The starting design is a 126-residue nanobody against an enzyme IIB component of the phosphotransferase system from Bacillota.

Target sequence: MSIVFSRIDDRLIHGQVVTTWANMHRIEQIIILNDKVAGDKTQKNILKMSAPQGIKVQAFPVEKFGEIIKKNEITRRTMLLFTTSVDVLRAVDAGIPIDALNIGGMRFQEGRQRLSKALAVTEEEKQAFQKLLDGGLNITIQMVPNDEKVNLKEVIQ

Starting nanobody: EVQLVESGGGLVQPGGSLRLSCAASGRTSSIYYMAWYRQAPGKGRELVAGILSNGKIRYADSVKGRFTISRDNAKNTLYLQMNSLRPEDTAVYYCVAVLPPRGSGKEYYPFFKQYWGQGTLVTVSS

In silico complex, binder last:
């Protein structure tokens, strides 16, 4: 119930985009689910310092967060932030409640296949998206709230 | 690429002062964050103080009020003024400079790229 927005953005927390989405959903905390970030003290310190005013930022390994929420009720309005669909699938498999997924940015890089102007994925990321869609997850591509929503089903196949 | 060279470490008595410097060279215009970390024997690296390009500063609780971080953007040099030094401040002090993720193509990372200096030893002892 308290997880109200879930997003993939391969730039994590940068500038006005995070603030805009966080204000729209009245977010009180951002939870970054990413093993590399969670294990890197420098990355965590930068992300905490970059947090919008009044918003707490934390990072956890994906499965560890799944364990935490089984034992502890989440009372703050929470945004989940991911960098890859592989980690979203891990979160769903760990029992983390994700009702819908926003894709803000998965930019073309070496090793990623472009699916549209706004979306590029590895083969592993594409398979993770397919499994998430097969499980009924509503996945939309939208960088900023004013952009037209694009359903991932229309792009991936 | 960014290269970092620390200086200013040494032996000092408890209650004394030192000023550390970290000179950055290379592609310094994109530096988003600089910080001092330290590593005492047998311990992991810990943050001492960090500064964002927008001027926001964070200190570890153990050094608040005693240490001051500052950055000269024109010289791309990070400073750490250390006052009222204690034996528990004894450590190797490392400078880190962090650049934002690259915008396209050649490097795969949603993460900041980190460049570390080789460290400078500070010993606080009678």
């Amino acid at each position: 119930m308290s997880i109200v927005f879930s997003r993939i953005d391969d730039r994590l927390i940068h500038g006005q985009v995070v603030t805009t989405w966080a204000n729209m959903h009245r977010i009180e905390q951002i939870i970054i689910l990413n093993d590399k970030v969670a294990g890197d003290k420098t990355q965590k310190n930068i992300l905490k310092m970059s947090a919008p005013q009044g918003i707490k930022v934390q990072a956890f390994p994906v499965e560890k967060f799944g364990e935490i929420i089984k034992k502890n009720e989440i009372t703050r309005r929470t945004m989940l932030l991911f960098t890859t669909s592989v980690d979203v699938l891990r979160a769903v498999d760990a029992g983390i409640p994700i009702d819908a997924l926003n894709i803000g940015g998965m930019r073309f890089q070496e090793g990623r296949q472009r699916l549209s102007k706004a979306l590029a994925v590895t083969e592993e990321e594409k398979q993770a998206f397919q499994k998430l869609l097969d499980g009924g997850l509503n996945i939309t591509i939208q960088m900023v709230p004013n952009d037209e929503k694009v359903n991932l089903k229309e792009v991936i196949q | 690429e960014v290269q970092l060279v620390e200086s200013g470490g040494g032996l000092v008595q408890p209650g004394g002062s030192l000023r550390l410097s970290c000179a950055a060279s290379g592609r310094t215009s994109s530096i988003y964050y600089m910080a001092w970390y330290r590593q005492a024997p047998g311990k992991g690296r810990e943050l001492v103080a960090g500064i964002l390009s927008n001027g926001k500063i964070r200190y570890a609780d153990s050094v608040k009020g005693r240490f001051t971080i500052s950055r000269d953007n024109a010289k791309n040099t990070l400073y750490l003024q250390m006052n009222s030094l204690r034996p528990e401040d004894t450590a190797v002090y490392y400078c880190v400079a962090v650049l934002p993720p690259r915008g396209s193509g050649k490097e795969y990372y949603p993460f900041f790229k980190q460049y570390w200096g080789q460290g400078t030893l500070v010993t606080v002892s009678s």

All structures and binding effects here are computed, not measured. Residues are numbered sequentially along each chain, without an antibody numbering scheme.

The nanobody sits mainly on a helical stretch of the target, from K41 to S50. Its Y32 and Y33 in CDR1 and V98 and F112 in CDR3 gather around target I46, while Y33 and the CDR2 residues L52 and R58 cover target M49. Framework Y37 hydrogen-bonds to target T42 and N45, and the backbone of framework R45 bonds to target K41. CDR3 also reaches neighboring target loops. Each trial modifies the baseline, meaning the best design so far.

Trial 1 pairs G50F in CDR2 with Y109E in CDR3 and is expected to reduce affinity sharply. In the baseline, G50 lies just within reach of target M49, and Y109 grazes target K36. The variant cannot be placed reliably on the target, so its contacts are unknown. A phenyl ring may not fit where glycine sits, or glutamate may be a poor substitute for the aromatic tyrosine.

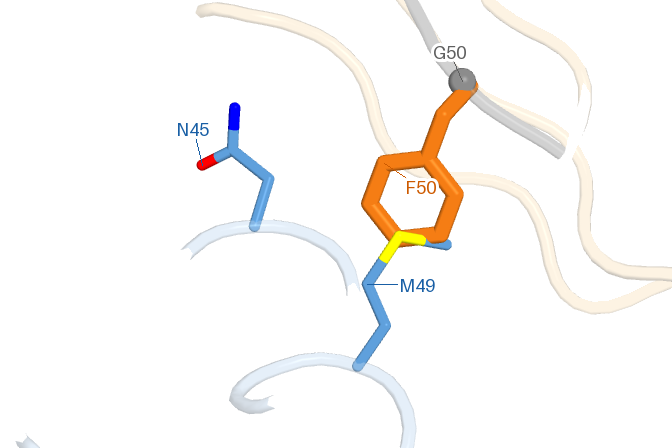
G50F near target N45 and M49, with the variant laid onto the baseline pose, the old side chain in gray, the new one in orange and target residues in blue. These views use one predicted model apiece and draw its polar contacts as dashes; the description keeps to bonds found in a majority of the models.

In trial 2, the CDR3 swaps F111S and Q114E are expected to reduce affinity. F111 rests against target L12, K36 and V37, while Q114 hydrogen-bonds to target D40 and leans on T42. No dependable pose emerges for the variant. Serine gives up most of a hydrophobic surface, and glutamate would put a negative charge beside an aspartate, so either swap could be responsible.

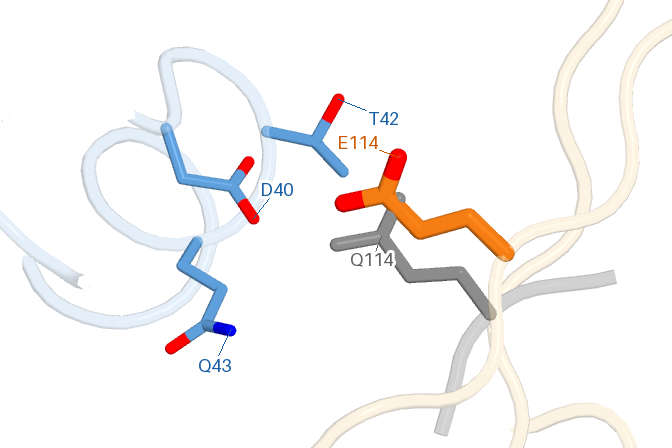
Q114E beside target D40, T42 and Q43.

Trial 3 combines K56Y in CDR2 with E107Q in CDR3, and predicted affinity stays about the same. Lysine and tyrosine at 56 both only brush target M49, and Q107 skims target R11 and R107 where glutamate had no steady partner. Elsewhere, binder Y33 gains contact with target T42, while binder R102 and F111 each lose an interaction. The starting design remains the baseline.

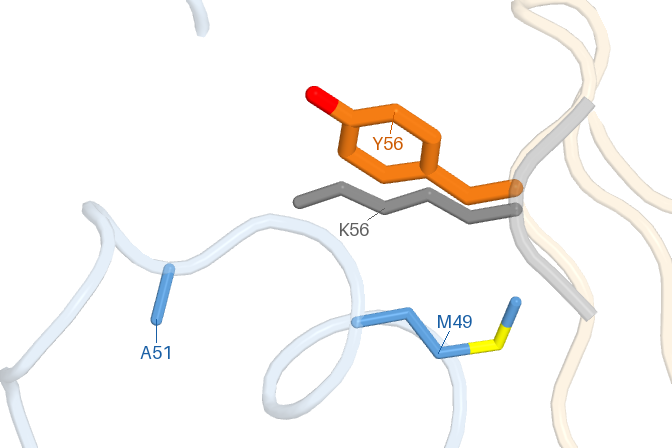
K56Y with target M49 and A51.

The single CDR2 swap of trial 4, L52V, is expected to reduce affinity. Leucine lies against target M49, and with valine the pose becomes uncertain. Both residues are hydrophobic, but valine is shorter and branches closer to the backbone. The likely lesson is that this position needs reach as well as a nonpolar surface.

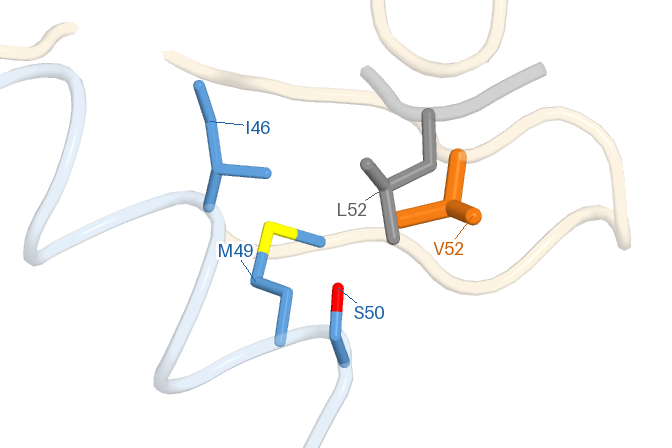
L52V facing target I46, M49 and S50.

Trial 5 makes P110A in CDR3, which is expected to enhance affinity. Proline only grazes target D10, whereas alanine lightly touches target D10, L12, K36 and T83. Binder Y33 gains packing on target T42, and the backbone of binder F112 loses its hydrogen bond to target Q43. Removing the proline ring may let this version of the loop settle differently, though such light contacts explain little. P110A enters the baseline.

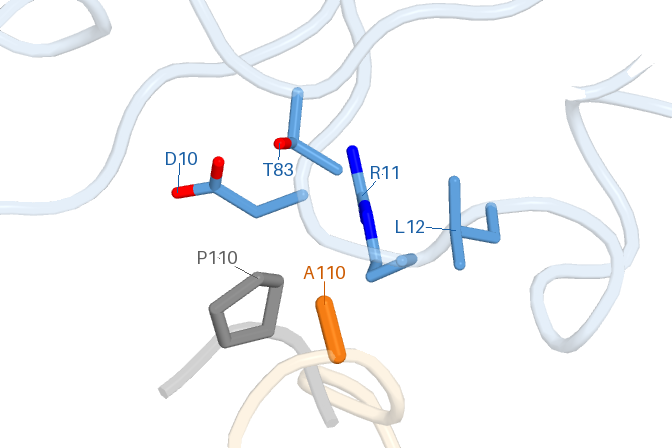
P110A among target D10, R11, L12 and T83.

Trial 6 joins L52V to the CDR3 swaps E107L and Y109W, and a large reduction in affinity is expected. In the new baseline, L52 meets target M49, E107 lies against target R11, and Y109 against target H14. The variant has no trustworthy pose. L52V is already unfavorable alone, and the bulky tryptophan or the lost charge may add to its cost.

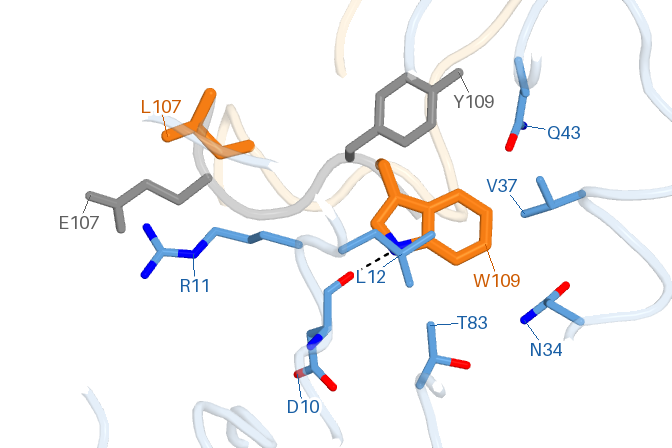
Y109W and E107L, with target residues including D10, R11, L12 and Q43.

With R58G in CDR2 and E107L and Q114E in CDR3, trial 7 is expected to reduce affinity greatly. R58 covers target K48 and M49, E107 contacts target R11, and Q114 hydrogen-bonds to target D40. The new contacts cannot be assigned. Q114E has now appeared in two unfavorable variants, which fits repulsion from D40, although neither isolates it.

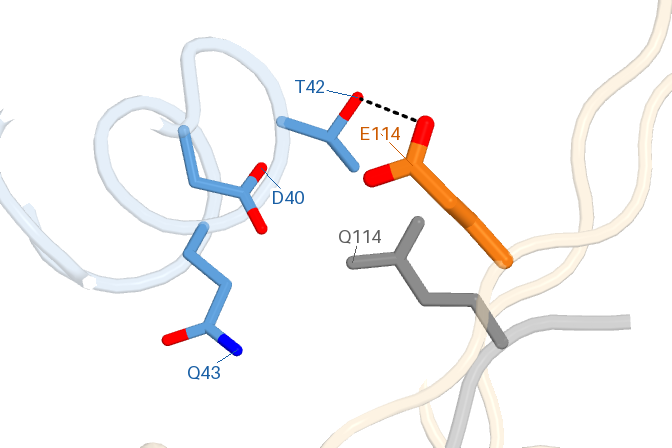
Q114E and the nearby target residues D40, T42 and Q43.

Trial 8 introduces Y33M in CDR1 and E107V in CDR3, with a steep expected reduction in affinity. The Y33 ring spans target T42, I46 and M49, on successive turns of the helix, and the variant finds no reliable placement. A flexible methionine probably cannot replace that broad surface, though disturbing the contact between E107 and target R11 may also matter.

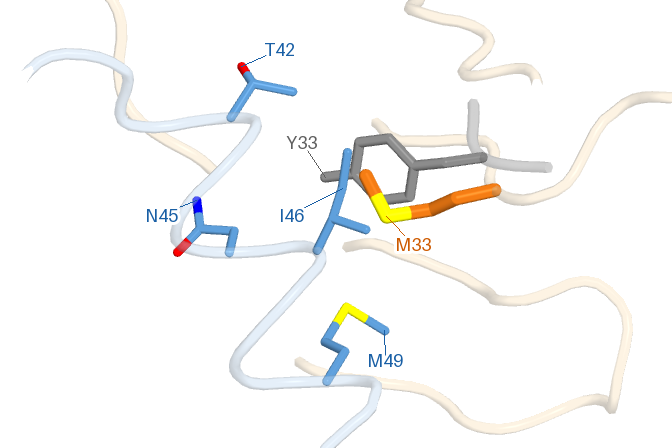
Y33M against target T42, N45, I46 and M49.

In trial 9, E107L and F111T in CDR3 are expected to leave affinity essentially unchanged. Leucine touches target R11 more lightly than glutamate does, while binder Y108 gains packing there. F111, which in this baseline only skims target D10 and Q109, becomes a threonine that skims target R107. The phenyl ring appears dispensable in this setting, but neither swap is kept.

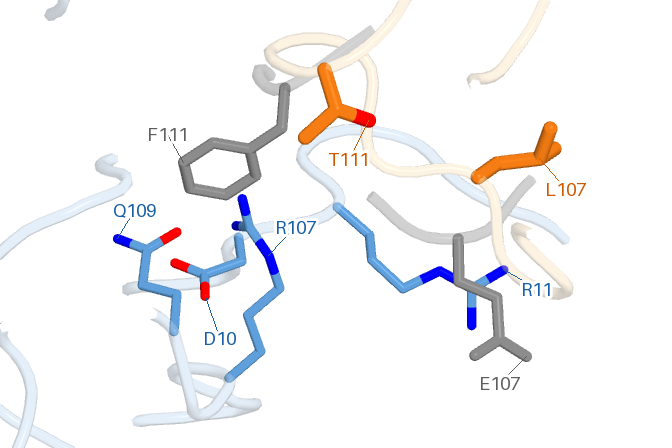
F111T and E107L with target D10, R11, R107 and Q109.

Trial 10 tests K106T in CDR3, and no appreciable change in affinity is expected. Neither lysine nor threonine holds a steady contact with the target, which plausibly explains the indifference. The baseline keeps K106.

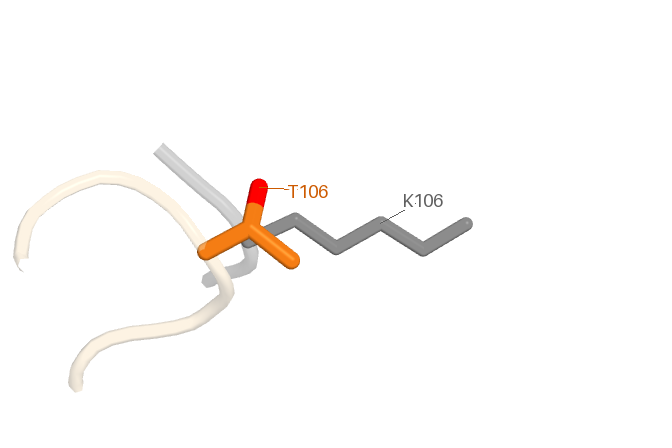
K106T, with no target residue close enough to be drawn.

Y32M in CDR1 and Y109F in CDR3 make up trial 11 and are expected to reduce affinity. In the baseline both tyrosines engage target H14, Y32 through a hydrogen bond and Y109 through packing. Afterward, M32 has no steady partner and F109 lies against target R107 instead. Losing the H14 contacts is a reasonable explanation, but the cost cannot be divided between the swaps.

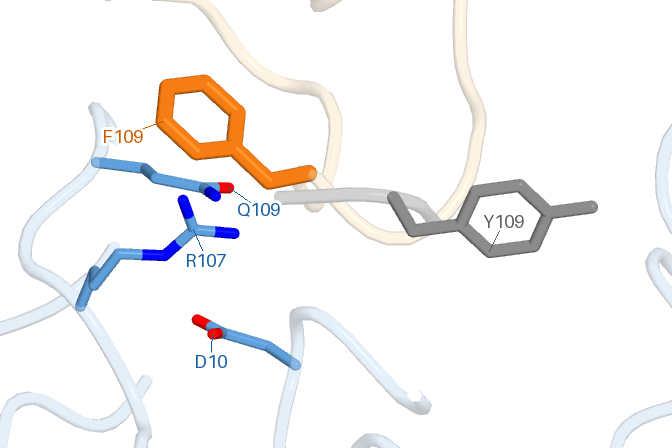
Y109F near target D10, R107 and Q109, with the old binder laid onto the new pose.

Trial 12 combines R58G in CDR2 with F111E in CDR3 and is expected to enhance affinity. Glycine gives up the arginine's packing on target K48 and M49, but also removes a positive charge close to that lysine. E111 forms a salt bridge with target R107, where phenylalanine offered only glancing contacts nearby. The pose shifts, bringing binder K106 and Y108 against target R11 and binder E107 into a salt bridge with it. Better charge matching at both swapped sites may account for the gain, and both swaps join P110A in the baseline.

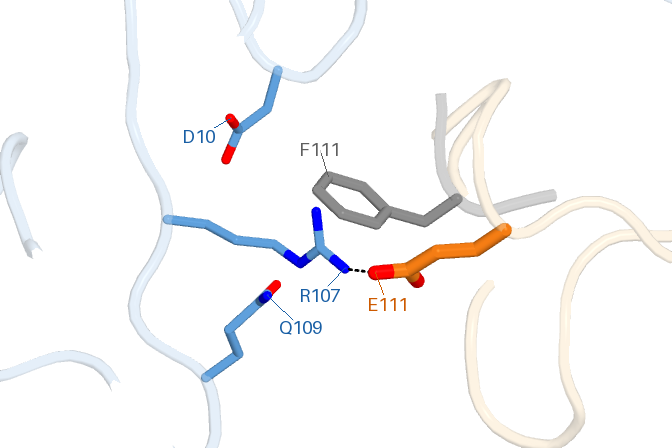
F111E with target D10, R107 and Q109.

Trial 13 makes three CDR3 swaps, E107L, A110P and F112V, which together are expected to enhance affinity greatly. Position 107 trades its salt bridge with target R11 for hydrophobic contact with target I46. The restored proline presses on target K36 and hydrogen-bonds through its backbone to Q43, both of which alanine only brushed. V112 settles against target Q43, whereas phenylalanine grazed I46.

Other binder residues adjust too. Y109 loses hydrogen bonds to target I13 and Q43, but gains packing on target V37 and a backbone-to-backbone bond with D10. Binder Y37 adds a bond to the backbone of target T42, and Y32 loses its packing on target I46. Since alanine was preferred at 110 earlier, and E107L brought no gain alongside F111T, the benefit probably depends on how the whole loop fits. All three swaps are carried forward.

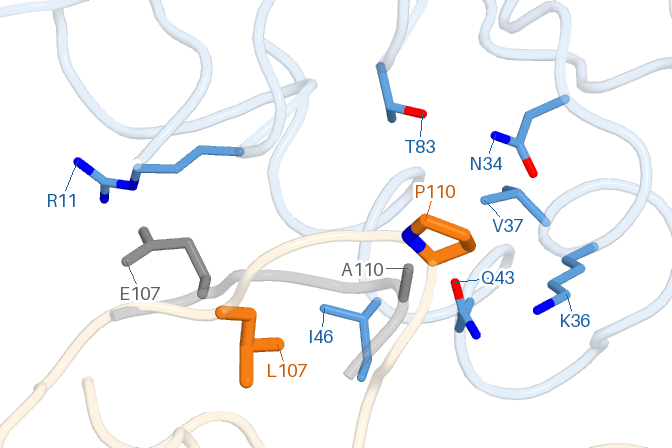
A110P and E107L, with target residues including R11, K36, Q43 and I46.

For trial 14, V112L in CDR3, expected affinity is about level with the baseline. Leucine rests on target Q43 just as valine does, although binder Y37 loses its packing on target T42 and its bond to that residue's backbone. Either aliphatic side chain seems acceptable, and valine stays.

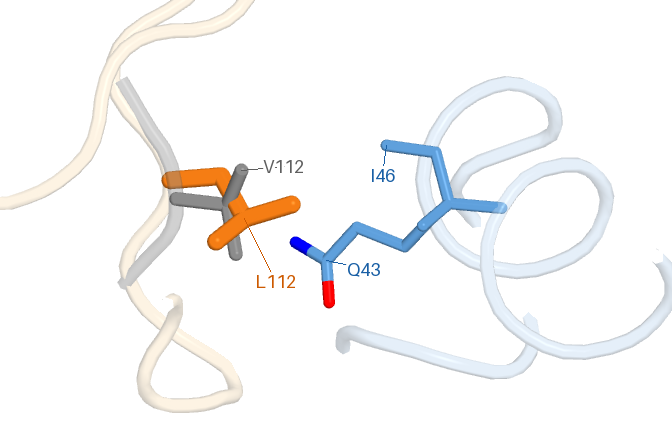
V112L beside target Q43 and I46.

Trial 15 brings together G50Y in CDR2 and K106R and Y108W in CDR3, and is expected to reduce affinity severely. G50 sits at the edge of target M49, K106 lies against target R11 despite their like charges, and Y108 fits against target D10, R11 and R107. The variant's pose is unresolved. All three replacements are larger, so crowding is plausible, and an aromatic ring at binder position 50 again accompanies a large predicted loss.

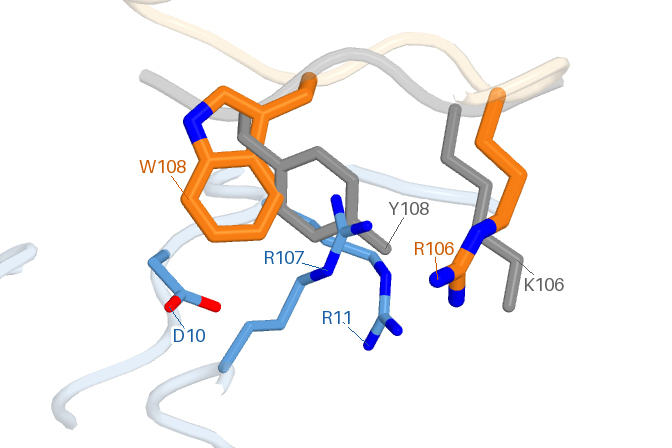
Y108W and K106R with target D10, R11 and R107.

In trial 16, Y33L in CDR1 and P110Q in CDR3 are expected to reduce affinity by a wide margin. Y33 covers target T42, I46 and M49, and P110 engages target K36 and Q43. With no reliable pose for the variant, the cause can only be inferred: leucine may cover too little of the helix, and glutamine may loosen the loop. Neither is kept.

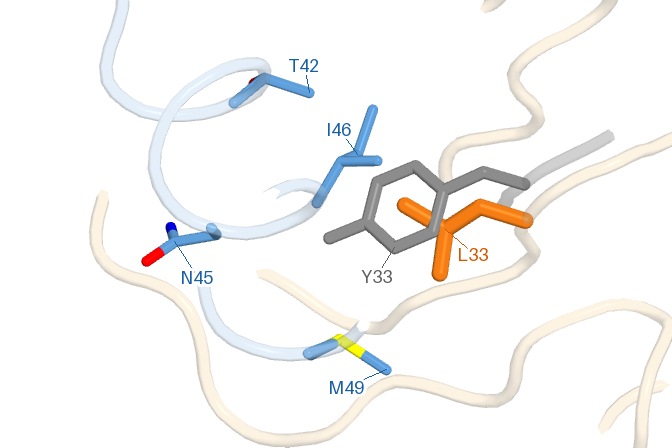
Y33L against target T42, N45, I46 and M49.

The best design overall is that of trial 13, which is predicted to bind far more strongly than the start. It carries R58G, E107L, F111E and F112V, with position 110 back at its original proline.

Final nanobody: EVQLVESGGGLVQPGGSLRLSCAASGRTSSIYYMAWYRQAPGKGRELVAGILSNGKIGYADSVKGRFTISRDNAKNTLYLQMNSLRPEDTAVYYCVAVLPPRGSGKLYYPEVKQYWGQGTLVTVSS

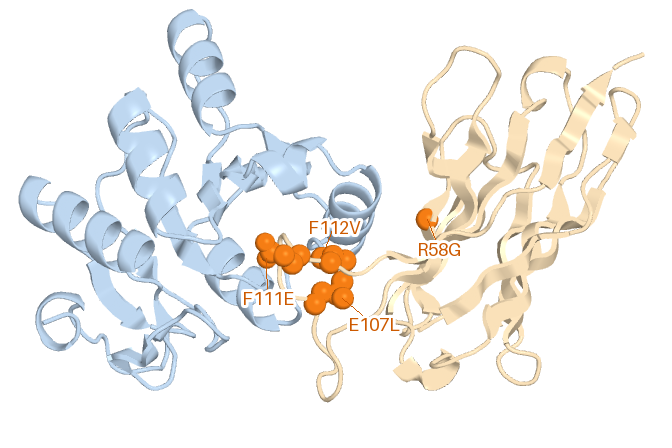
The whole final complex, with the target in pale blue, the binder in pale orange and the side chains that differ from the start as orange spheres.

Against this target, the predictions favor a binder that covers the helix's hydrophobic face and hydrogen-bonds to its polar edge. The cover comes from aromatic Y33 across target T42, I46 and M49, from L52 reaching target M49, and from aliphatic V98 and L107 on target I46. Along the edge, binder Y37 bonds to target T42 and N45, and the neutral amide of Q114 bonds to target D40 and T42.

Farther along CDR3, the favored design sets Y108 and Y109 against the target's D10 and R11 loop, P110 against target K36, and valine or leucine at 112 against target Q43. The preference at 110 depends on the surrounding sequence. Glutamate at 111 and glycine at 58 are favored as a pair, perhaps because they suit nearby positive charges, although the E111 salt bridge is not among the final design's main contacts.

The clearest swap to avoid is shortening L52 to valine. The predictions also disfavor aromatic rings at binder position 50, methionine or leucine at 33, an acid at 114, and replacements for Y108 or Y109, though each of these is seen only alongside other swaps.